Client: The target is an ABC transporter from Hyphomicrobiales, possibly just one domain of it: MLAASPLVLAGCILITPPPARTFDLSAPVGIGNLRGNAGQILIVEPSALQALDGRGIVVRPGPSELNYFPGAQWADRLPRLLQSKMQESFESTGRAKAIGKPGDGLVIDYQILSSLRAFEFDGLLQTAKVAISIKIVDDRSGSVVASKEFSADAISASQNVEDVVFALDEAMDDVIIDIVRWSLRRL
The starting minibinder is: MEEAKRYYKEFLEEGDQEGRREFIRKMIFIGLVKNKEEFDKGFENAQFRQLFKIWYLRRKRRRNQ

Folding the sequences together gives this model.
């Protein structure tokens, strides 16, 4: 409990932590070997359990323990970031118009529903783990036309948050690339 | 160092501008460089070089699929 030390100024009124470092995620680009045109697709914000539905960067020091990296956070709620990165990745293929919100007068051909299953650093294995389940829904019929689970790991160069975020971003890239390829080949 | 330098030389010869932008964005996002003009200066940093090697090898694997 050394937070009182930063309050050596005359204003020892409140112990405030330093601002959290804020991290973004990149969208994968250059996804090749694709054909066809999926039309307009709605990328629904991923659902997630409470531990992943926030800005905390999840770390597991052991199999039954879940913590967050101190002093670090995502740039937005994680599900919102992933929605944005999936939109960008689908758009970058030139094979689909990807939107994040339904709008008046927009014709939606398919919805991409996703559930964020894992987005975490395994401290014992020094490994970033990403897992996302996907359902493709035909918007006209409301039927699920395809479903698949995707996962990837990436070894982190260290336990430092910068290396961990980079590894999570790399694992996310693998997962999103697989999602985009799988989705567009079925549509 | 020598391994990362070799991979960097290979990367430059490939002319992959899309990959260059992607890696720069990742380095900016984690705070290792300020902007895209600092890419070459970034290579003086050991962490940057290690992450570049990791990124480049994974990118090559993806492109070969």
């Amino acid at each position: 409990m050394l937070a009182a030390s930063p309050l050596v100024l005359a204003g020892c009124i409140l112990i405030t932590p330093p601002p959290a470092r804020t991290f973004d995620l990149s969208a994968p680009v250059g996804i090749g070997n694709l054909r066809g045109n999926a039309g307009q697709i709605l990328i629904v914000e991923p659902s997630a359990l409470q531990a992943l539905d926030g800005r905390g960067i999840v770390v597991r020091p052991g199999p039954s323990e879940l913590n967050y990296f101190p002093g670090a956070q995502w740039a937005d709620r994680l599900p919102r970031l992933l929605q944005s990165k999936m939109q960008e990745s689908f758009e970058s293929t030139g094979r689909a118009k990807a939107i994040g919100k339904p709008g008046d007068g927009l014709v939606i051909d398919y919805q991409i529903l996703s559930s964020l299953r894992a987005f975490e650093f395994d401290g014992l294995l020094q490994t970033a783990k990403v897992a996302i389940s996907i359902k493709i829904v035909d918007d006209r019929s409301g039927s699920v036309v395809a479903s698949k689970e995707f996962s990837a790991d990436a070894i982190s160069a260290s336990q430092n948050v910068e290396d961990v975020v980079f590894a999570l971003d790399e694992a996310m890239d693998d997962v999103i690339i697989d999602i985009v390829r799988w989705s567009l080949r079925r549509l | 160092m020598e391994e990362a330098k070799r991979y960097y030389k290979e990367f430059l010869e490939e002319g992959d501008q899309e990959g260059r932008r992607e890696f720069i964005r990742k380095m900016i996002f984690i705070g290792l460089v300020k902007n895209k003009e600092e890419f070459d200066k970034g290579f003086e940093n050991a962490q940057f070089r290690q992450l570049f090697k990791i990124w480049y090898l994974r990118r090559k694997r993806r492109r070969n699929q």

Consultant: All structures here are computed rather than measured, as is every verdict on whether a swap helps binding, hurts it or leaves it alone.

Client: What happens with binder Ile30 to Gln and Arg58 to Ile?

Consultant: The modelled interaction gets much weaker, and the mutant cannot be placed reliably. In the starting design, our template, Ile30 in helix 2 lies against target Phe23, Glu162 and Val165. Arg58 in helix 4 forms salt bridges with target Glu170 and Asp174. Making the first polar and the second uncharged could each do harm.

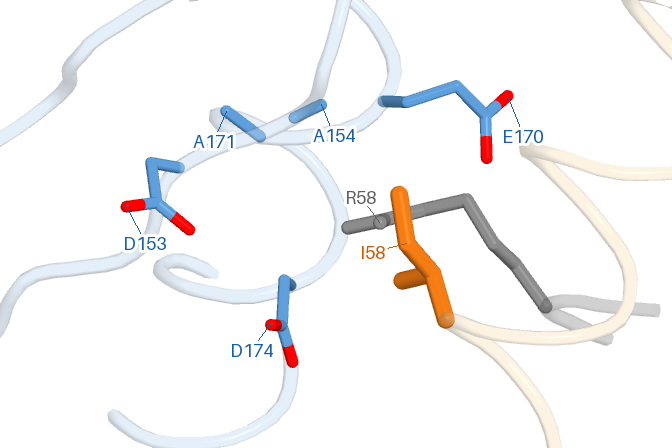
Arg58 to Ile near target Glu170 and Asp174, with the old side chain gray, the new one orange and target residues blue. Only one of the repeated predictions is pictured each time, with dashes for its possible hydrogen bonds; some don't hold up in repeat predictions, and the text doesn't count them.

Client: And Lys26 to Leu with Trp55 to Val?

Consultant: That scores far below the template, with no dependable bound structure. Lys26 in helix 2 pairs with target Asp169, Glu170 and Asp173 and hydrogen-bonds to target Ser26, none of which a leucine side chain can do. Valine also offers less surface than Trp55, which rests on target Phe166 from helix 4.

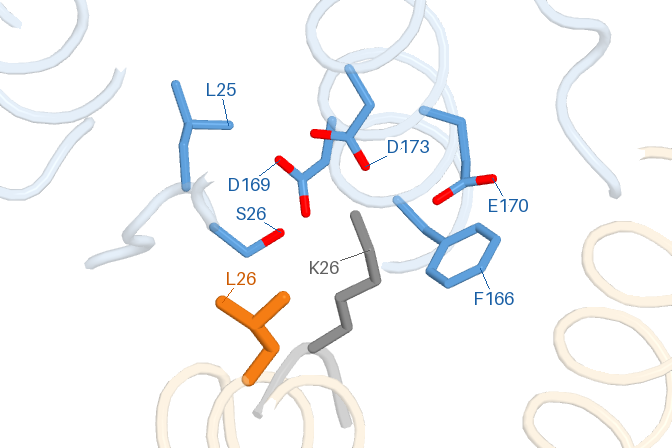
Lys26 to Leu, overlaid on the template's pose, near target Ser26, Asp169, Glu170 and Asp173.

Client: What about Lys26 to Ile alone?

Consultant: The modelled interaction is again much weaker, and the binder's position is uncertain. This time the loss traces to one residue. Isoleucine might preserve some of lysine's contact with target Phe166, but the neighboring acidic cluster probably needs the positive charge.

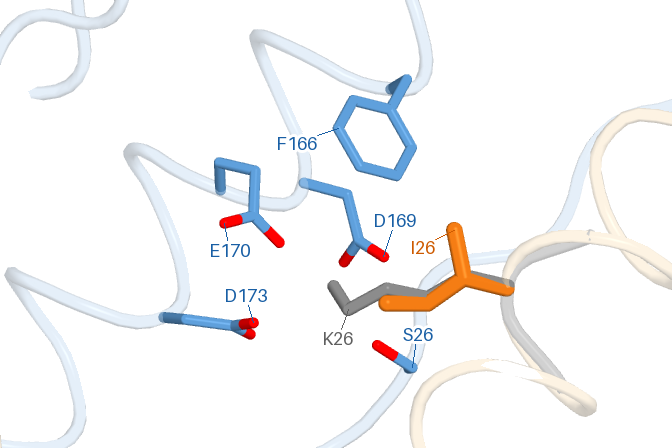
Lys26 to Ile, overlaid on the template's pose, near target Phe166, Asp169, Glu170 and Asp173.

Client: How do Gln50 to Met and Leu51 to Met fare together?

Consultant: They score far below the template. In helix 4, Gln50 sits against target Ala157 and Leu51 against target Phe166. Methionine looks like a mild replacement, yet no trustworthy complex emerges. The old contacts explain neither why nor which swap matters.

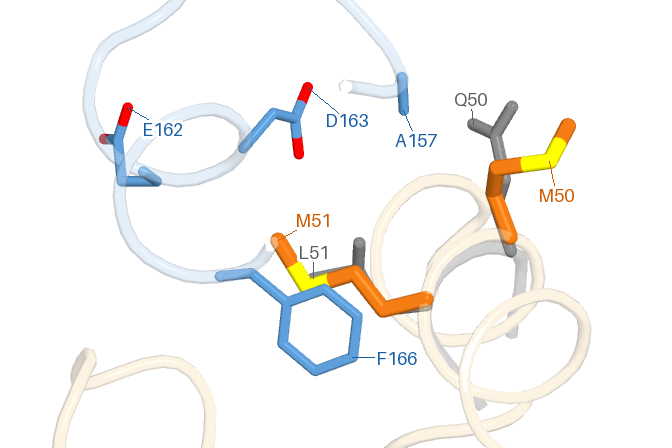
Leu51 to Met and Gln50 to Met near target Ala157, Asp163 and Phe166.

Client: What does Glu18 to Asn do?

Consultant: The modelled interaction is essentially unchanged, so the template stays. Glu18 in helix 2 only grazes target Val29 and Gly30, and asparagine just brushes the glycine. Little seems to depend on a charge at this edge.

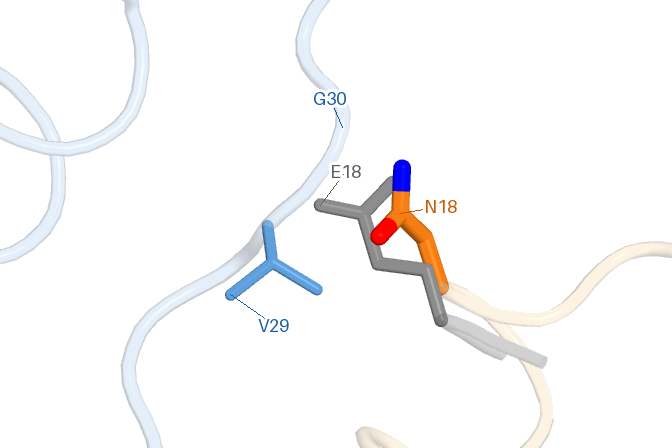
Glu18 to Asn beside target Val29 and Gly30.

Client: Suppose Lys26 goes to Tyr and Arg62 to Val?

Consultant: The mutant falls far below the template and has no convincing placement. Tyrosine can hydrogen-bond but cannot replace lysine's salt bridges. Valine gives up the pairing of Arg62, in helix 4, with target Asp174, and may not reach target Ile177 as arginine does. Losing Lys26 could suffice, so the cost at position 62 is unknown.

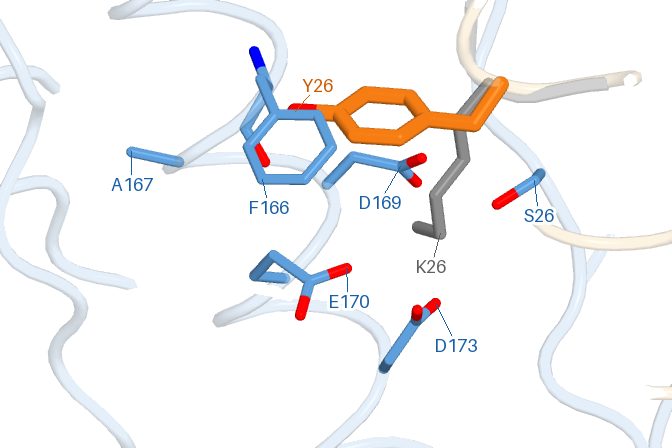
Lys26 to Tyr, overlaid on the template's pose, near target Phe166, Asp169, Glu170 and Asp173.

Client: And Met27 to Ile with Phe29 to Trp?

Consultant: The modelled interaction gets weaker, and the binding arrangement is in doubt. Both sit in helix 2, Met27 against target Phe166 and Phe29 along the target loop of Asp24, Leu25 and Ser26. A branched side chain or a larger ring might fit poorly, but their effects cannot be separated.

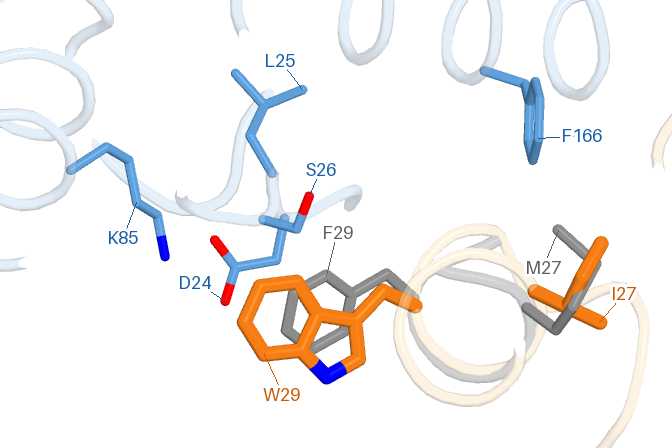
Phe29 to Trp and Met27 to Ile near target Asp24, Leu25, Ser26 and Phe166.

Client: Does Phe29 to Tyr by itself change anything?

Consultant: It scores below the template. Tyrosine meets the same loop residues as phenylalanine. Elsewhere, binder Ile54 gains contact with target Ala157 while binder Arg62 leaves target Ile177. These small shifts do not clearly account for the drop.

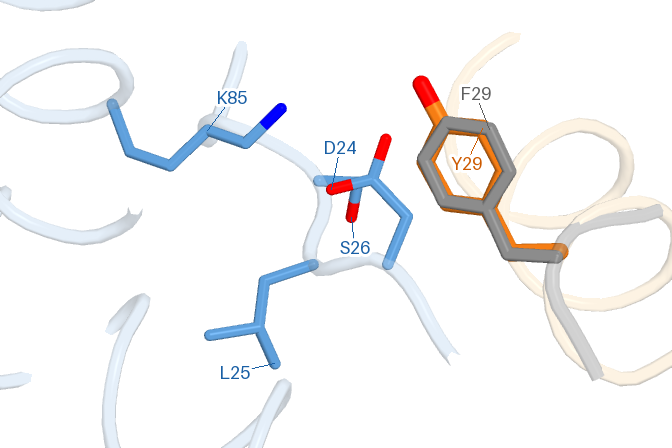
Phe29 to Tyr beside target Asp24, Leu25 and Ser26.

Client: What about Arg58 to Tyr?

Consultant: This swap alone makes the modelled interaction much weaker, leaving no reliable pose. Arginine runs past target Ala154 and presents its charge to target Glu170 and Asp174. Tyrosine supplies bulk and a hydroxyl, which apparently cannot stand in for that charge.

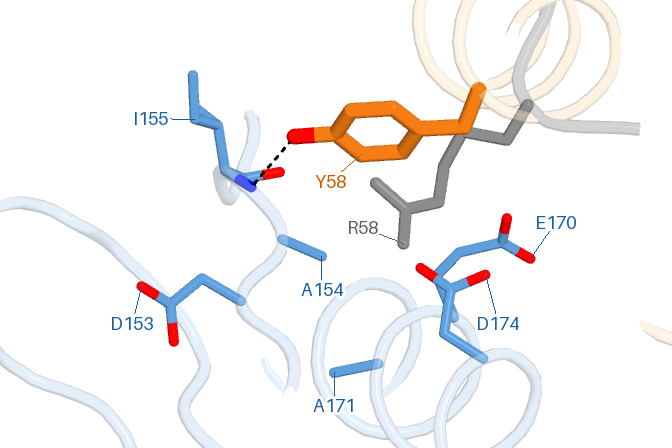
Arg58 to Tyr near target Ala154, Glu170 and Asp174.

Client: And Glu22 to His?

Consultant: The modelled interaction gets stronger, and this mutant becomes the template. Glu22 in helix 2 puts a negative charge close to target Glu170 and Asp173. Histidine removes that likely repulsion, hydrogen-bonds to target Ser26 and leans on target Pro28. Together these seem to outweigh the loss of the salt bridge between binder Arg58 and target Glu170.

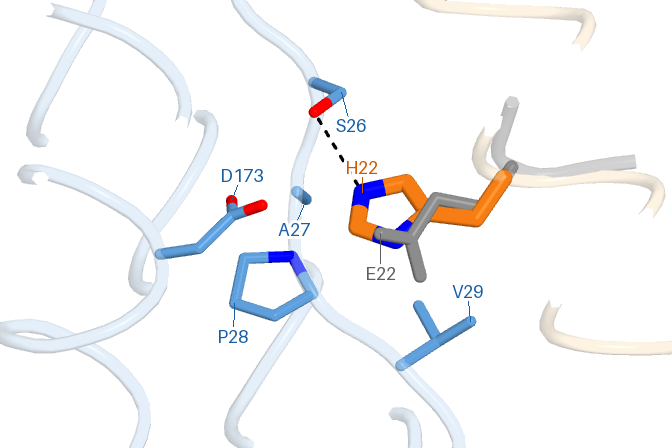
Glu22 to His near target Ser26, Pro28 and Asp173.

Client: With His22 in place, how about Arg25 to Val and Arg58 to Gln?

Consultant: That scores far below the template. Arg25 in helix 2 pairs with target Glu88, whereas valine only skims target Ser26. Gln58 still touches target Glu170 but loses arginine's salt bridge to target Asp174 and its hydrogen bond to the backbone of target Asp153. Binder Arg61 picks up that salt bridge, evidently without making up for the losses.

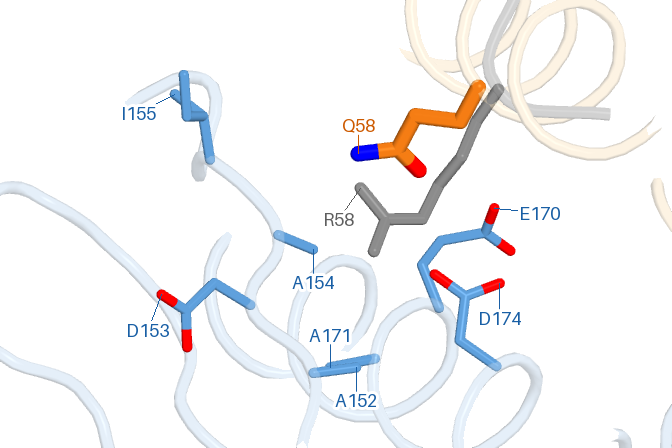
Arg58 to Gln near target Asp153, Glu170 and Asp174.

Client: And Ile30 to Val with Arg58 to Tyr?

Consultant: A much weaker modelled interaction results, with no well-defined complex. Valine has less reach toward target Phe23 and Val165 than isoleucine. However, Tyr58 is very costly by itself on the starting design, so this says little about valine.

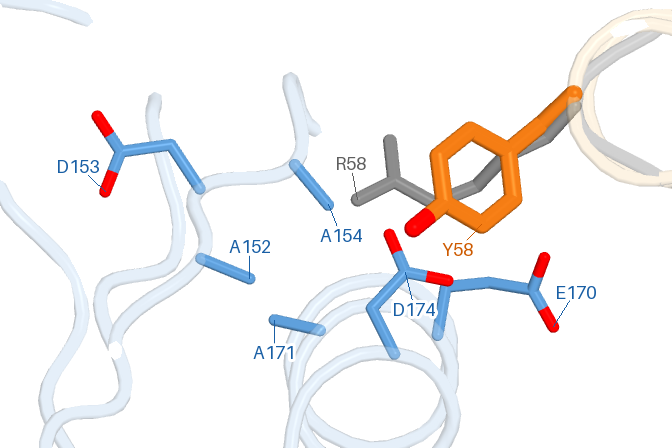
Arg58 to Tyr, overlaid on the template's pose, near target Asp153, Glu170 and Asp174.

Client: What does Gln47 to Ser do?

Consultant: It scores below the template. Gln47 in helix 4 hydrogen-bonds to target Asp163, while serine, probably too short, makes no lasting contact. The score drops even though binder Arg58 regains its salt bridge with target Glu170.

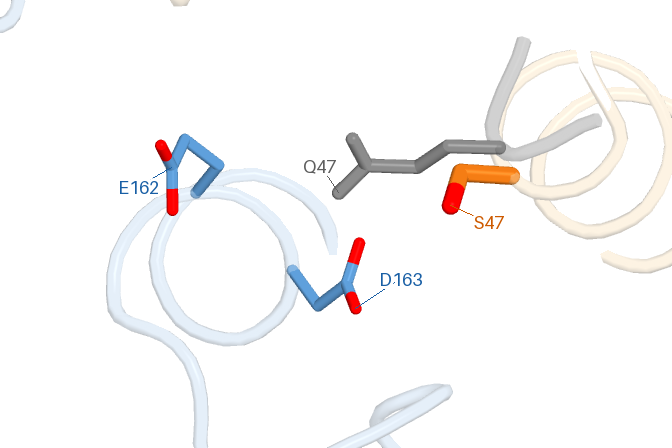
Gln47 to Ser near target Glu162 and Asp163.

Client: How about Lys5 to Leu with Phe29 to Asn?

Consultant: The modelled interaction gets stronger, and both swaps enter the template. Position 5, in helix 1, has no stable contact with the target either way. Asn29 keeps contact with target Asp24 but gives up the ring's contacts with target Leu25 and Ser26, so the contacts do not explain the gain. A small polar residue may suit that loop, or leucine may steady the binder's fold.

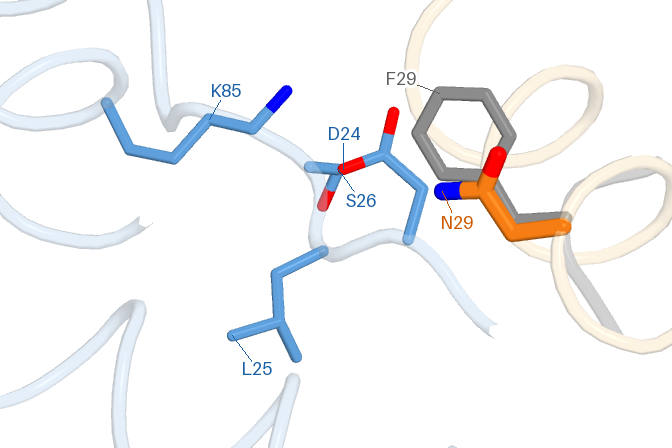
Phe29 to Asn beside target Asp24, Leu25 and Ser26.

Client: And Arg63 to Lys?

Consultant: It scores level with the template and is not kept. Neither residue engages the target from this spot in helix 4, and the charge is conserved. Neighboring Arg62 loses a salt bridge with target Asp178 but also escapes the like charge of target Arg181, changes that may cancel.

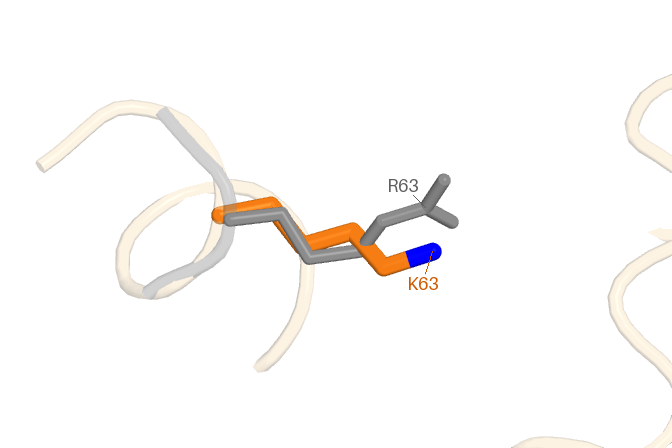
Arg63 to Lys, with no target residue near enough to draw.

Client: What happens with Met27 to Ile and Arg58 to Phe?

Consultant: The mutant lands far below the template. Ile27 hardly reaches target Phe166, where methionine makes firm contact. Phe58 still lies against target Ala154 and Glu170, but arginine's bonds to target Asp174 and the Asp153 backbone are gone. Binder Arg62 again moves away from target Asp178 and Arg181. The result fits a need for charge at position 58, though Ile27 may share the blame.

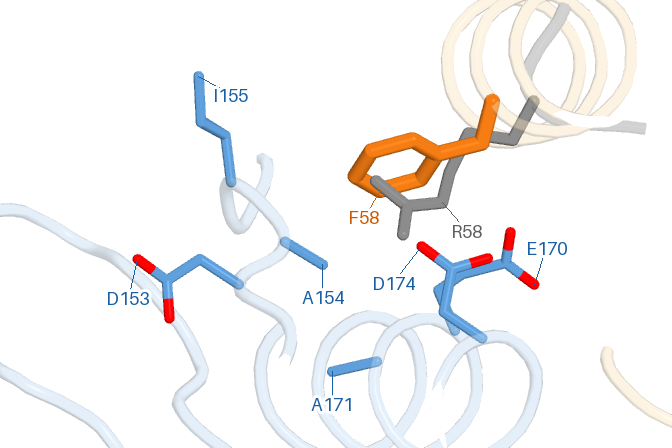
Arg58 to Phe near target Asp153, Ala154, Glu170 and Asp174.

Client: And Glu18 to Ser with Leu51 to Lys?

Consultant: The modelled interaction gets stronger, and both are kept. Ser18 settles against target Val29, which glutamate only grazes. Lys51 preserves leucine's contact with target Phe166 and adds a salt bridge to target Asp163, as binder Gln47 loses its hydrogen bond there. Lysine's hydrocarbon stem and charged tip plausibly suit an aromatic ring beside an acid, but neither swap is isolated.

Elsewhere, binder Asn29 and Arg59 gain hydrogen bonds to the backbone of target Leu25 and Val29, respectively. Binder Trp55 gains contact with target Glu170, while binder Phe23 and Lys26 come away from target Phe166.

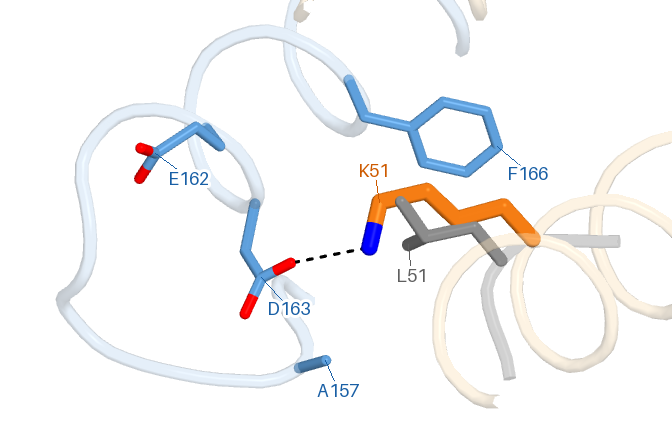
Leu51 to Lys near target Asp163 and Phe166.

Client: Which design comes out best overall?

Consultant: That last mutant, which carries Leu5, Ser18, His22, Asn29 and Lys51. It scores far above the starting design, and its interface is predicted with confidence. Its sequence is: MEEALRYYKEFLEEGDQSGRRHFIRKMINIGLVKNKEEFDKGFENAQFRQKFKIWYLRRKRRRNQ

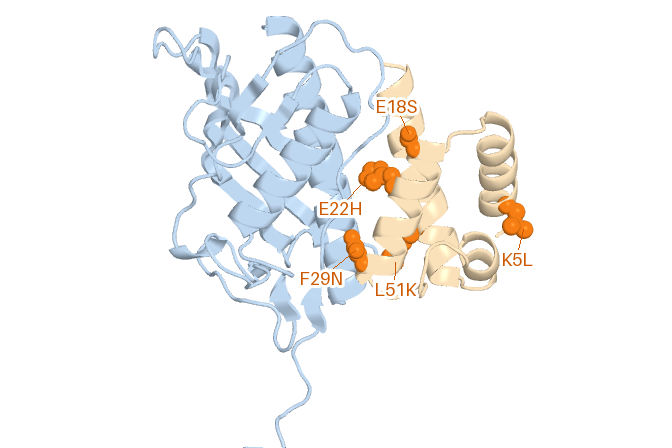
The final complex, with the target pale blue, the binder pale orange and side chains that differ from the start as orange spheres.

Client: So what does this target want from a binder?

Consultant: Above all, the predictions favor long, positively charged side chains facing its acidic helix. Binder Lys26 serves target Asp169, Glu170 and Asp173, and binder Arg58 serves target Glu170 and Asp174. Every mutant lacking either scores far lower, including a single swap at each site. Binder Lys51, Arg61 and Arg62 extend this pairing to target Asp163, Asp174 and Asp178, though their individual worth is untested.

Hydrophobic contact accompanies the charges: binder Met27, Ile54 and the stem of Lys51 meet target Phe166, and binder Ile30 meets target Val165. Along the target loop from Asp24 to Val29, the predictions favor histidine at binder position 22. They also accept small polar residues at binder positions 18 and 29, although those arrive in paired swaps.

They argue against uncharged replacements at binder positions 26 and 58, an acid at 22, tyrosine at 29, and shortening Gln47 to serine while it is the partner of target Asp163.